# Side chains at the interface with a YdcF family protein

The target is a YdcF family protein from Myxococcota, possibly a single domain of it.

Target sequence: MIGLIARALEAPLVIKEPFQPLDAIVVLGAPLGPSNSLSAPLAERVHAAAELYRRGGAPLVVTTGGITRGASRAEADVLADALRAAGVPDVLVERASLTTADNARLTAELLAERDARRVWLVTQPFHGRRAARVFRAAGFEAHVWHIHDSLEYAERARAVKWLVREYAAWAKLLVRGR

Starting minibinder: MKYPYFSEELYEDFLSNEDFDDEFYYDRDLEDFIKEEGFSKKTLFLIALIMFYIFRVFGNNPIFRKLFLDA

Predicted complex (target, then binder):
């Protein structure tokens, strides 16, 4: 199974942490599907975040992600709509980010008056460790909520391509500091 | 189905859609970095292998983790 190669490349990038209540759940964006639709990666993040919220993972949910790839809606707005439809009533939206560093910085600005420092990050498992590092640099105590059986474990070059790009992002981070 | 977090139709669409290469995230700074350096696909793959090796060899070293992974 090509997933074996992908799992080997992915293992150093993934963080798994046990449940604990924190201050906020931060759901990171991804490109929207056709006609500003909720893409499959976003759908699994919504499902995971809604479940984490219902479990008492945090009293507040933040969605973060701007307008990318020719879309006409921010990723965070589409995520927020889906989370509200899933029964999460208290969703704050950060809609200007175009980078992971933006996600962290602008979420910190949004949460400044709420004293919400301890956060769950909900994103693709392969992105979890770098997202946590970037959020810690922005002043958060960042924890990663692992999406079990994520789409990235689907076979083929798609997963490998994105793992390659994630490692390139790590190289950039280590060389340039962001 | 292996993915209980979303509908079977959405999962099958993900598997069948060749244009989903950019579905996982977008990062303007990463795209600019790749463009500025002129990285080919082969170069990106080589970078990934080097970084994977570094993380695999040093990822459990407490000093490396503190300075680079968890900084």
């Amino acid at each position: 199974m090509i997933g074996l190669i992908a799992r080997a490349l992915e293992a150093p990038l993934v963080i798994k942490e046990p449940f604990q209540p924190l201050d906020a759940i931060v759901v990171l964006g991804a490109p929207l599907g056709p006609s500003n639709s909720l893409s499959a990666p976003l759908a699994e993040r919504v499902h995971a975040a809604a479940e984490l919220y219902r479990r008492g993972g945090a009293p507040l949910v933040v969605t973060t992600g701007g307008i990318t790839r020719g879309a006409s809606r921010a990723e965070a707005d589409v995520l927020a709509d889906a989370l509200r439809a899933a029964g999460v009533p208290d969703v704050l939206v950060e809609r200007a980010s175009l980078t992971t560093a933006d996600n962290a910085r602008l979420t910190a600005e949004l949460l400044a008056e709420r004293d919400a420092r301890r956060v769950w990050l909900v994103t693709q498992p392969f992105h979890g460790r770098r997202a946590a590092r970037v959020f810690r640099a922005a002043g958060f105590e960042a924890h990663v909520w692992h999406i079990h059986d994520s789409l990235e474990y689907a076979e083929r070059a798609r997963a490998v391509k994105w793992l390659v790009r994630e490692y390139a992002a790590w190289a950039k981070l280590l060389v340039r500091g962001r | 189905m292996k993915y209980p977090y979303f509908s079977e139709e959405l999962y099958e669409d993900f598997l069948s859609n060749e244009d989903f290469d950019d579905e996982f995230y977008y990062d303007r700074d990463l795209e600019d970095f790749i463009k500025e350096e002129g990285f080919s696909k082969k170069t990106l793959f080589l970078i990934a292998l080097i970084m994977f090796y570094i993380f695999r060899v040093f990822g459990n070293n407490p000093i490396f983790r503190k300075l680079f992974l968890d900084a």

All structures and binding changes here are computed predictions, not measurements.

## Helix 2 and its neighbors

How does L10P + F24Y + L44F + A71F compare with the template, the best design so far?

The calculation strongly disfavors it. Binder F24 nestles among target P41, Q124, F126, L151, E152 and W162, whereas Y24, in a repositioned binder, only grazes target P31. The new phenylalanines add contacts, but proline may distort helix 1. No substitution can be blamed alone.

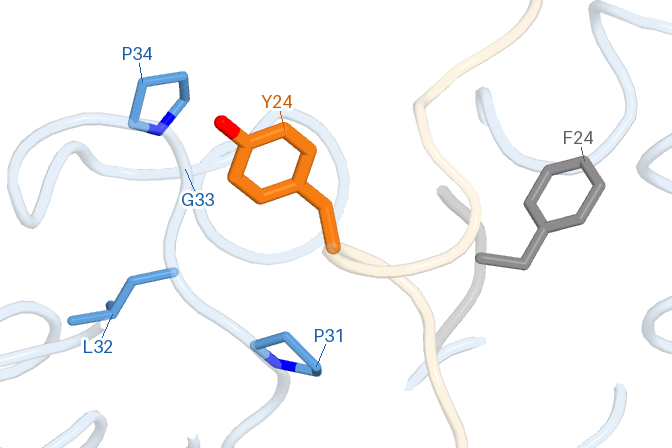
F24Y near target P31, L32, G33 and P34, with the old binder overlaid on the new pose (old side chain gray, new orange, target blue). Only one of the repeated predictions is pictured each time, with dashes for its possible hydrogen bonds; the text goes by what most predictions agree on, which may be fewer bonds.

What does L10W + E18Q do?

The prediction is essentially unchanged, so the template stays. Neither original residue has a lasting contact. As the binder moves, its W10 brushes target L38 and its Q18 meets target A40, with no net benefit.

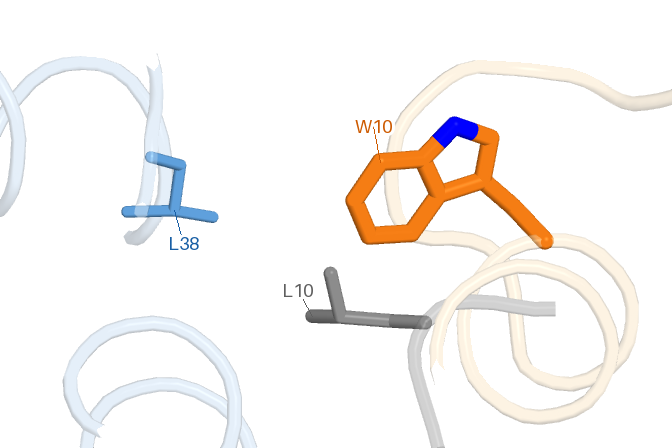
L10W beside target L38, with the old binder overlaid on the new pose.

How does F14Q + F24Y fare?

It brings a predicted gain and becomes the template. Binder position 14 gives up target A40 and L151. Binder Y24 keeps most of the old pocket and the backbone hydrogen bond to target R45, trading L151 for R158. A hydroxyl plausibly suits this partly polar site, though F24Y also appears in the first, disfavored variant and may not deserve the credit.

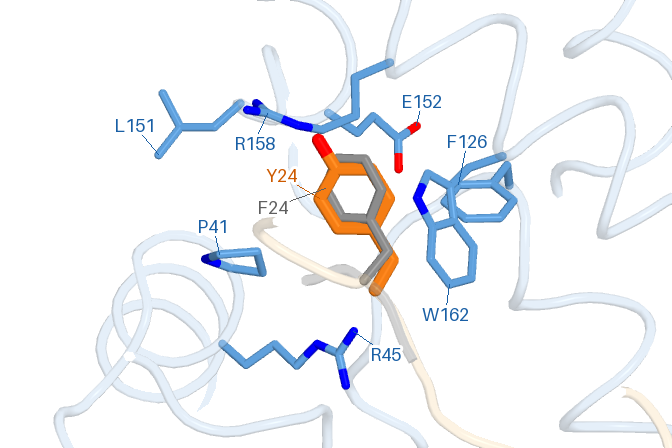
F24Y among target P41, R45, F126, L151, E152, R158 and W162.

## Helix 3 and the surrounding contacts

What follows from L30K + F68M?

The predicted loss is large. Binder L30 rests on target A169, and lysine adds R165 and a salt bridge to E166. However, the binder moves and its D21 loses a salt bridge to target K161. Binder M68 retains phenylalanine's contacts with target R133 and L174, so suspicion falls tentatively on placing a charge at a nonpolar contact.

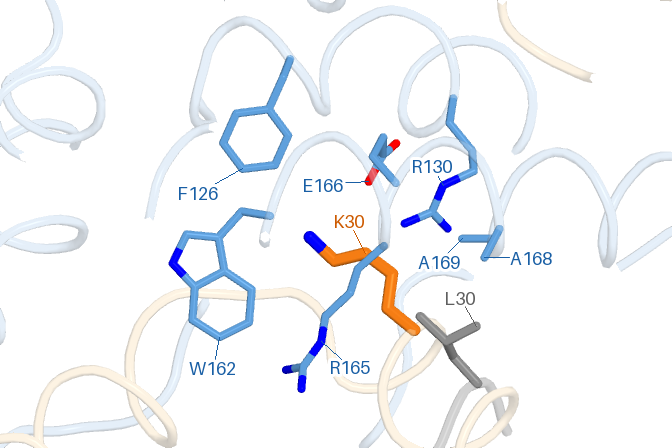
L30K with target R165, E166, A168 and A169.

Where does D29Y + A48Y lead?

It is heavily disfavored, and the binder cannot be placed reliably. In the template, binder D29 touches target T99 and pairs with R178, while binder A48 lies against target V164 and Y167. The tyrosines remove a charge and may crowd a snug helix contact.

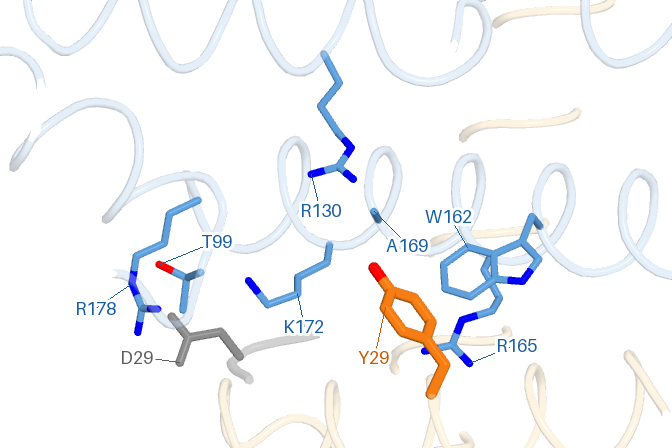
D29Y near target T99, K172 and R178, with the variant overlaid on the earlier pose.

What is the effect of M1S + E31D?

The result is a predicted loss. Binder position 1 has no stable partner either way. Binder E31 forms salt bridges with target R69 and R165, but aspartate keeps only R165, perhaps because it is too short to reach both.

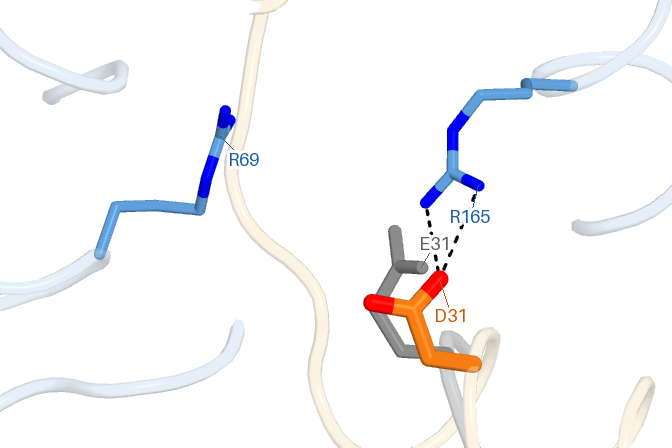
E31D with target R69 and R165.

How does Y24F + E31W perform?

The calculation disfavors it by a wide margin. Tryptophan forfeits binder E31's salt bridges, and in the rearranged complex binder F24 leaves its pocket for target R165. Phenylalanine occupies that pocket in the starting design, which makes the lost acid the likelier cause.

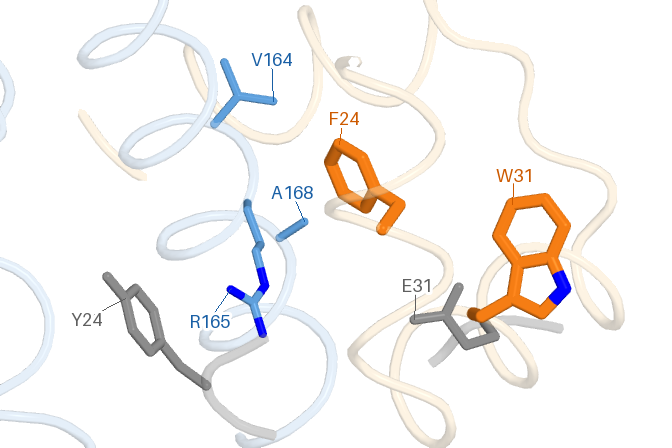
Y24F + E31W near target V164, R165 and A168, with the old binder overlaid on the new pose.

What happens with Y11R + Y26D + D29Y + D70Y?

A large loss is predicted. Binder Y26 lies against target P31, T68 and R69, whereas aspartate holds nothing. Binder Y29 and Y70 find surfaces to touch but surrender salt bridges to target R178 and R129, respectively. Position 11 stays unengaged. Losing a ring and these charge pairs may together explain the binder's displacement.

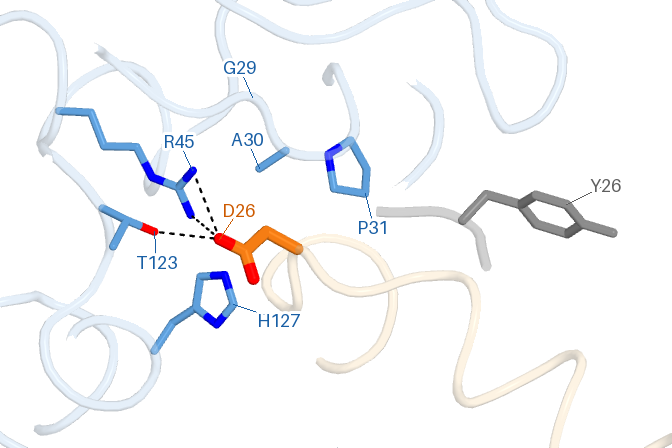
Y26D near target G29, A30, P31 and R45, with the old binder overlaid on the new pose.

## Helices 3 and 4

How is L30Q + M51I judged?

It is strongly disfavored, and the binder settles differently. Binder position 30 swaps target A169 for R165, while position 51 keeps target Y167 and A171 but loses W170. As with L30K, a polar side chain may be a poor substitute for leucine, although neither variant isolates that effect.

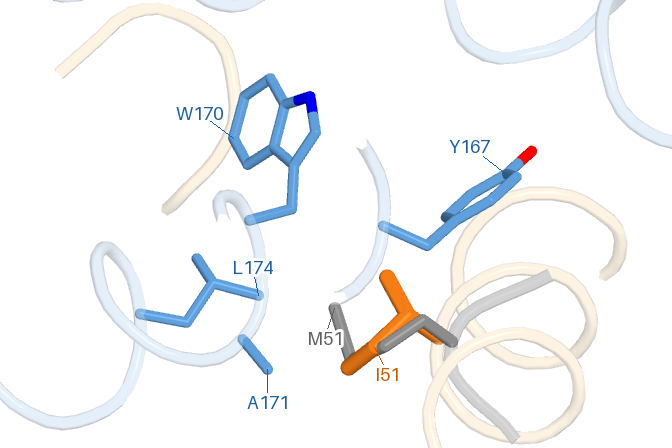
M51I with target Y167, W170, A171 and L174.

What comes of E18M + A48R?

The predicted loss is severe, with no dependable binding arrangement. Binder E18 has no persistent contact to lose, whereas binder A48 sits against target V164 and Y167. Together with A48Y, this suggests little room for bulk at position 48.

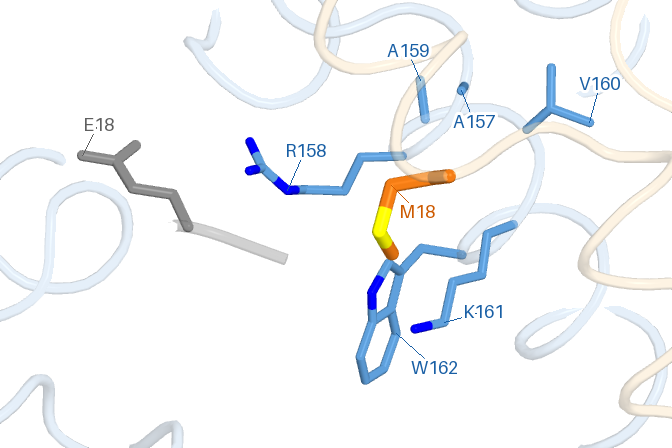
E18M near target R158, K161 and W162, with the variant overlaid on the earlier pose.

How does Y11H + F33D turn out?

The calculation strongly disfavors it. Binder position 11 remains free. Binder F33 lies along target K172 and R176, and aspartate forms salt bridges with both, yet the binder shifts and loses contacts along helix 2. The long carbon stems of these basic residues may be better served by a ring.

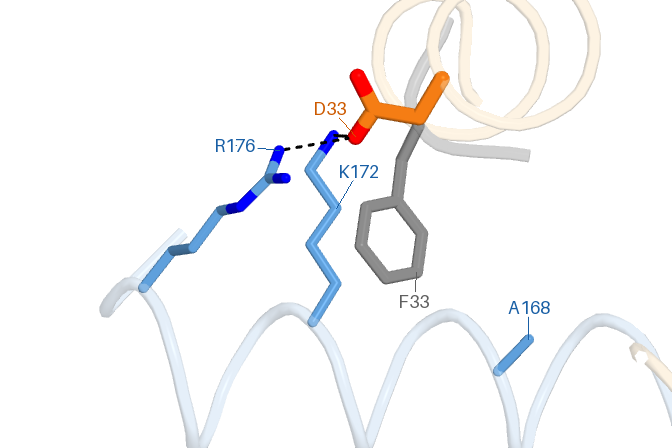
F33D with target A168, K172 and R176.

What does L44F + F45G change?

It produces a predicted loss. Binder F44 meets target V164 and A168 more fully than leucine does, but glycine erases binder F45's contact with V164. Glycine also tends to destabilize helices, so both packing and helix 4 itself may suffer.

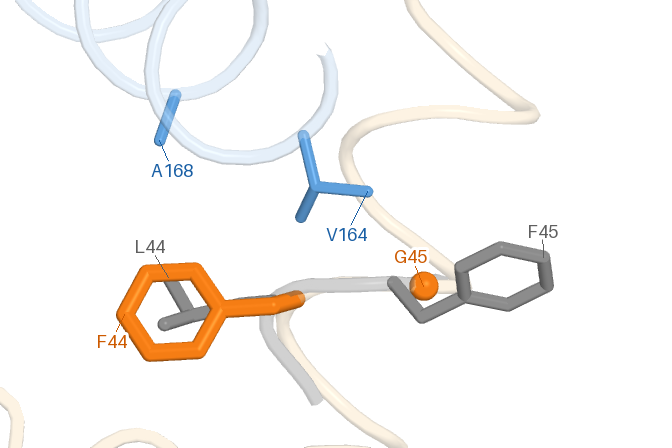
L44F + F45G beside target V164 and A168.

## Aromatic contacts and helix 2

What is the verdict on E23K + F52Y?

The variant is disfavored. Binder Y52 keeps phenylalanine's partners, target A8, L9, P12 and Y167, though this nonpolar patch may not welcome a hydroxyl. Binder E23 touches target P31 and W162 and pairs with R69, while lysine only skims P31 and R69. Bringing a positive charge toward that arginine could contribute.

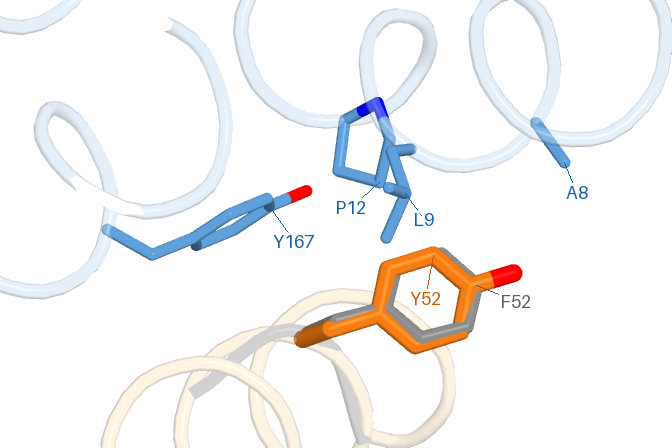
F52Y among target A8, L9, P12 and Y167.

How does D21E + Y25G compare?

The calculation predicts a loss. Binder Y25 lies against target F126, H127 and W162 and hydrogen-bonds to R130 and E166, all of which glycine abandons. The longer E21 also misses binder D21's salt bridge to target K161. New salt bridges elsewhere apparently fail to compensate.

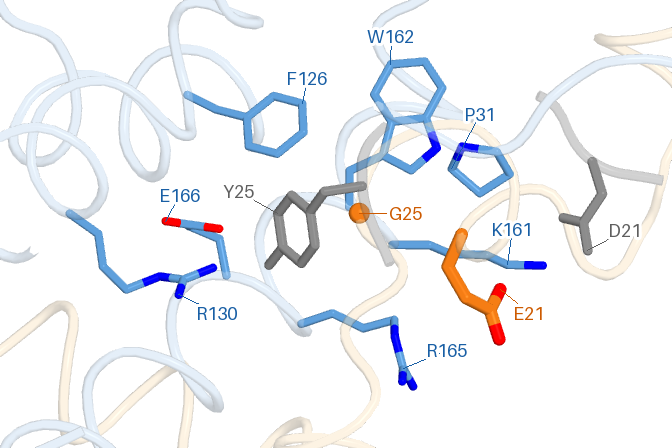
D21E + Y25G near target F126, R130, K161, W162 and E166.

What results from E23M + F33W?

The calculation favors it, making it the new template. Binder M23 exchanges the salt bridge to target R69 for contacts with G33, S39 and P41, a surface that plausibly suits a flexible, uncharged chain. Binder W33 keeps target K172 and trades R176 for A171. Either substitution could drive the predicted gain, which comes even though binder Y24 loses target R45 and F126.

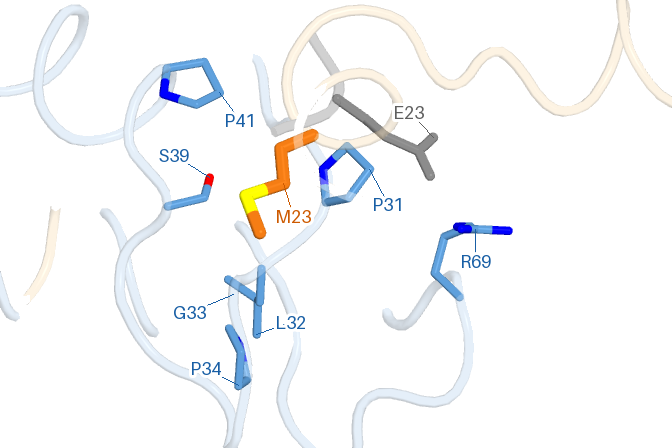
E23M with target P31, G33, S39, P41 and R69.

## The N-terminal segment and helix 4

What does Y3N + F6I + L15K + M51T yield?

A gain is predicted, and these substitutions are carried forward. Binder N3 gives up target H47 but hydrogen-bonds to the backbone of A43, and binder P4 takes up H47. Binder K15 forms a salt bridge with target E155, where leucine only brushed R158. Binder I6 and T51 touch less than their predecessors, retaining target A43 and Y167, respectively. The new polar pairings may account for the gain, but none is isolated.

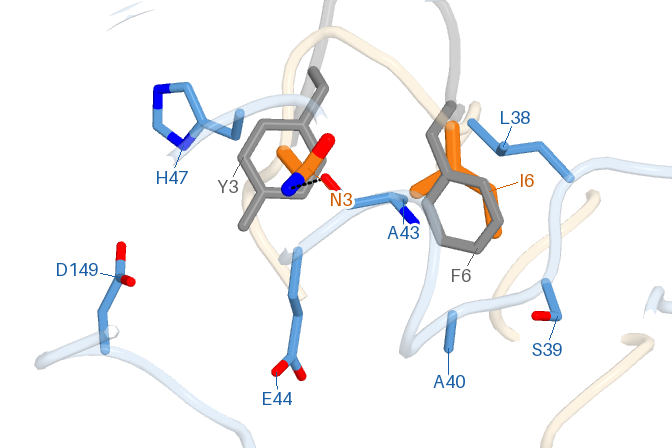
Y3N + F6I near target L38, S39, A40, A43 and H47.

## What the predictions favor

The best design overall carries Y3N + F6I + F14Q + L15K + E23M + F24Y + F33W + M51T. The calculation strongly favors it over the starting design and models its interface with confidence.

Final minibinder: MKNPYISEELYEDQKSNEDFDDMYYYDRDLEDWIKEEGFSKKTLFLIALITFYIFRVFGNNPIFRKLFLDA

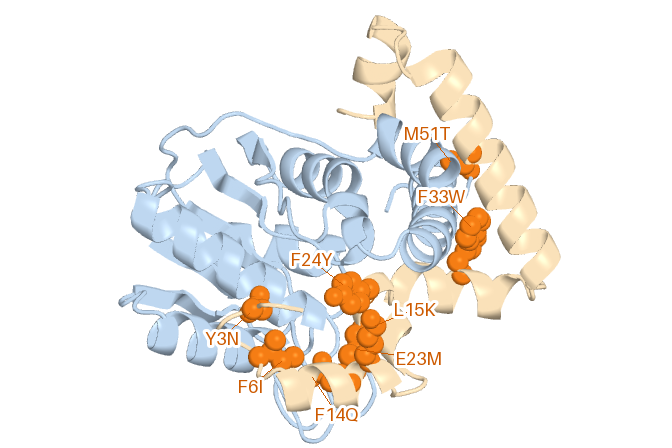
The final complex, with the target pale blue, the binder pale orange and side chains that differ from the start as orange spheres.

Because every variant combines substitutions, preferences at single positions are inferences. The predictions favor aromatic residues at binder positions 24 to 26, facing target P41, W162 and P31, with uncharged M23 alongside and a ring at 33 against target K172. The target helix bearing V164 to A171 appears to want leucine at binder position 30, a hydrophobic residue at 45 and small alanine at 48. Binder F52 and F55 cover the nonpolar patch around target L9, P12 and Y167, while position 51 tolerates threonine.

Binder acids D21, D29, E31 and D70 complement target K161, R178, R165 and R129, respectively. Near the binder's N-terminus, polar N3, Q14 and K15 meet target A43, S37 and E155.

The calculation disfavors variants with bulk at binder position 48, polar residues at 30, glycine at 25 or 45, lysine at 23, aspartate at 26 or 33, or replacements for those acids. An added salt bridge is not enough for a predicted gain when the binder's existing contacts are disturbed.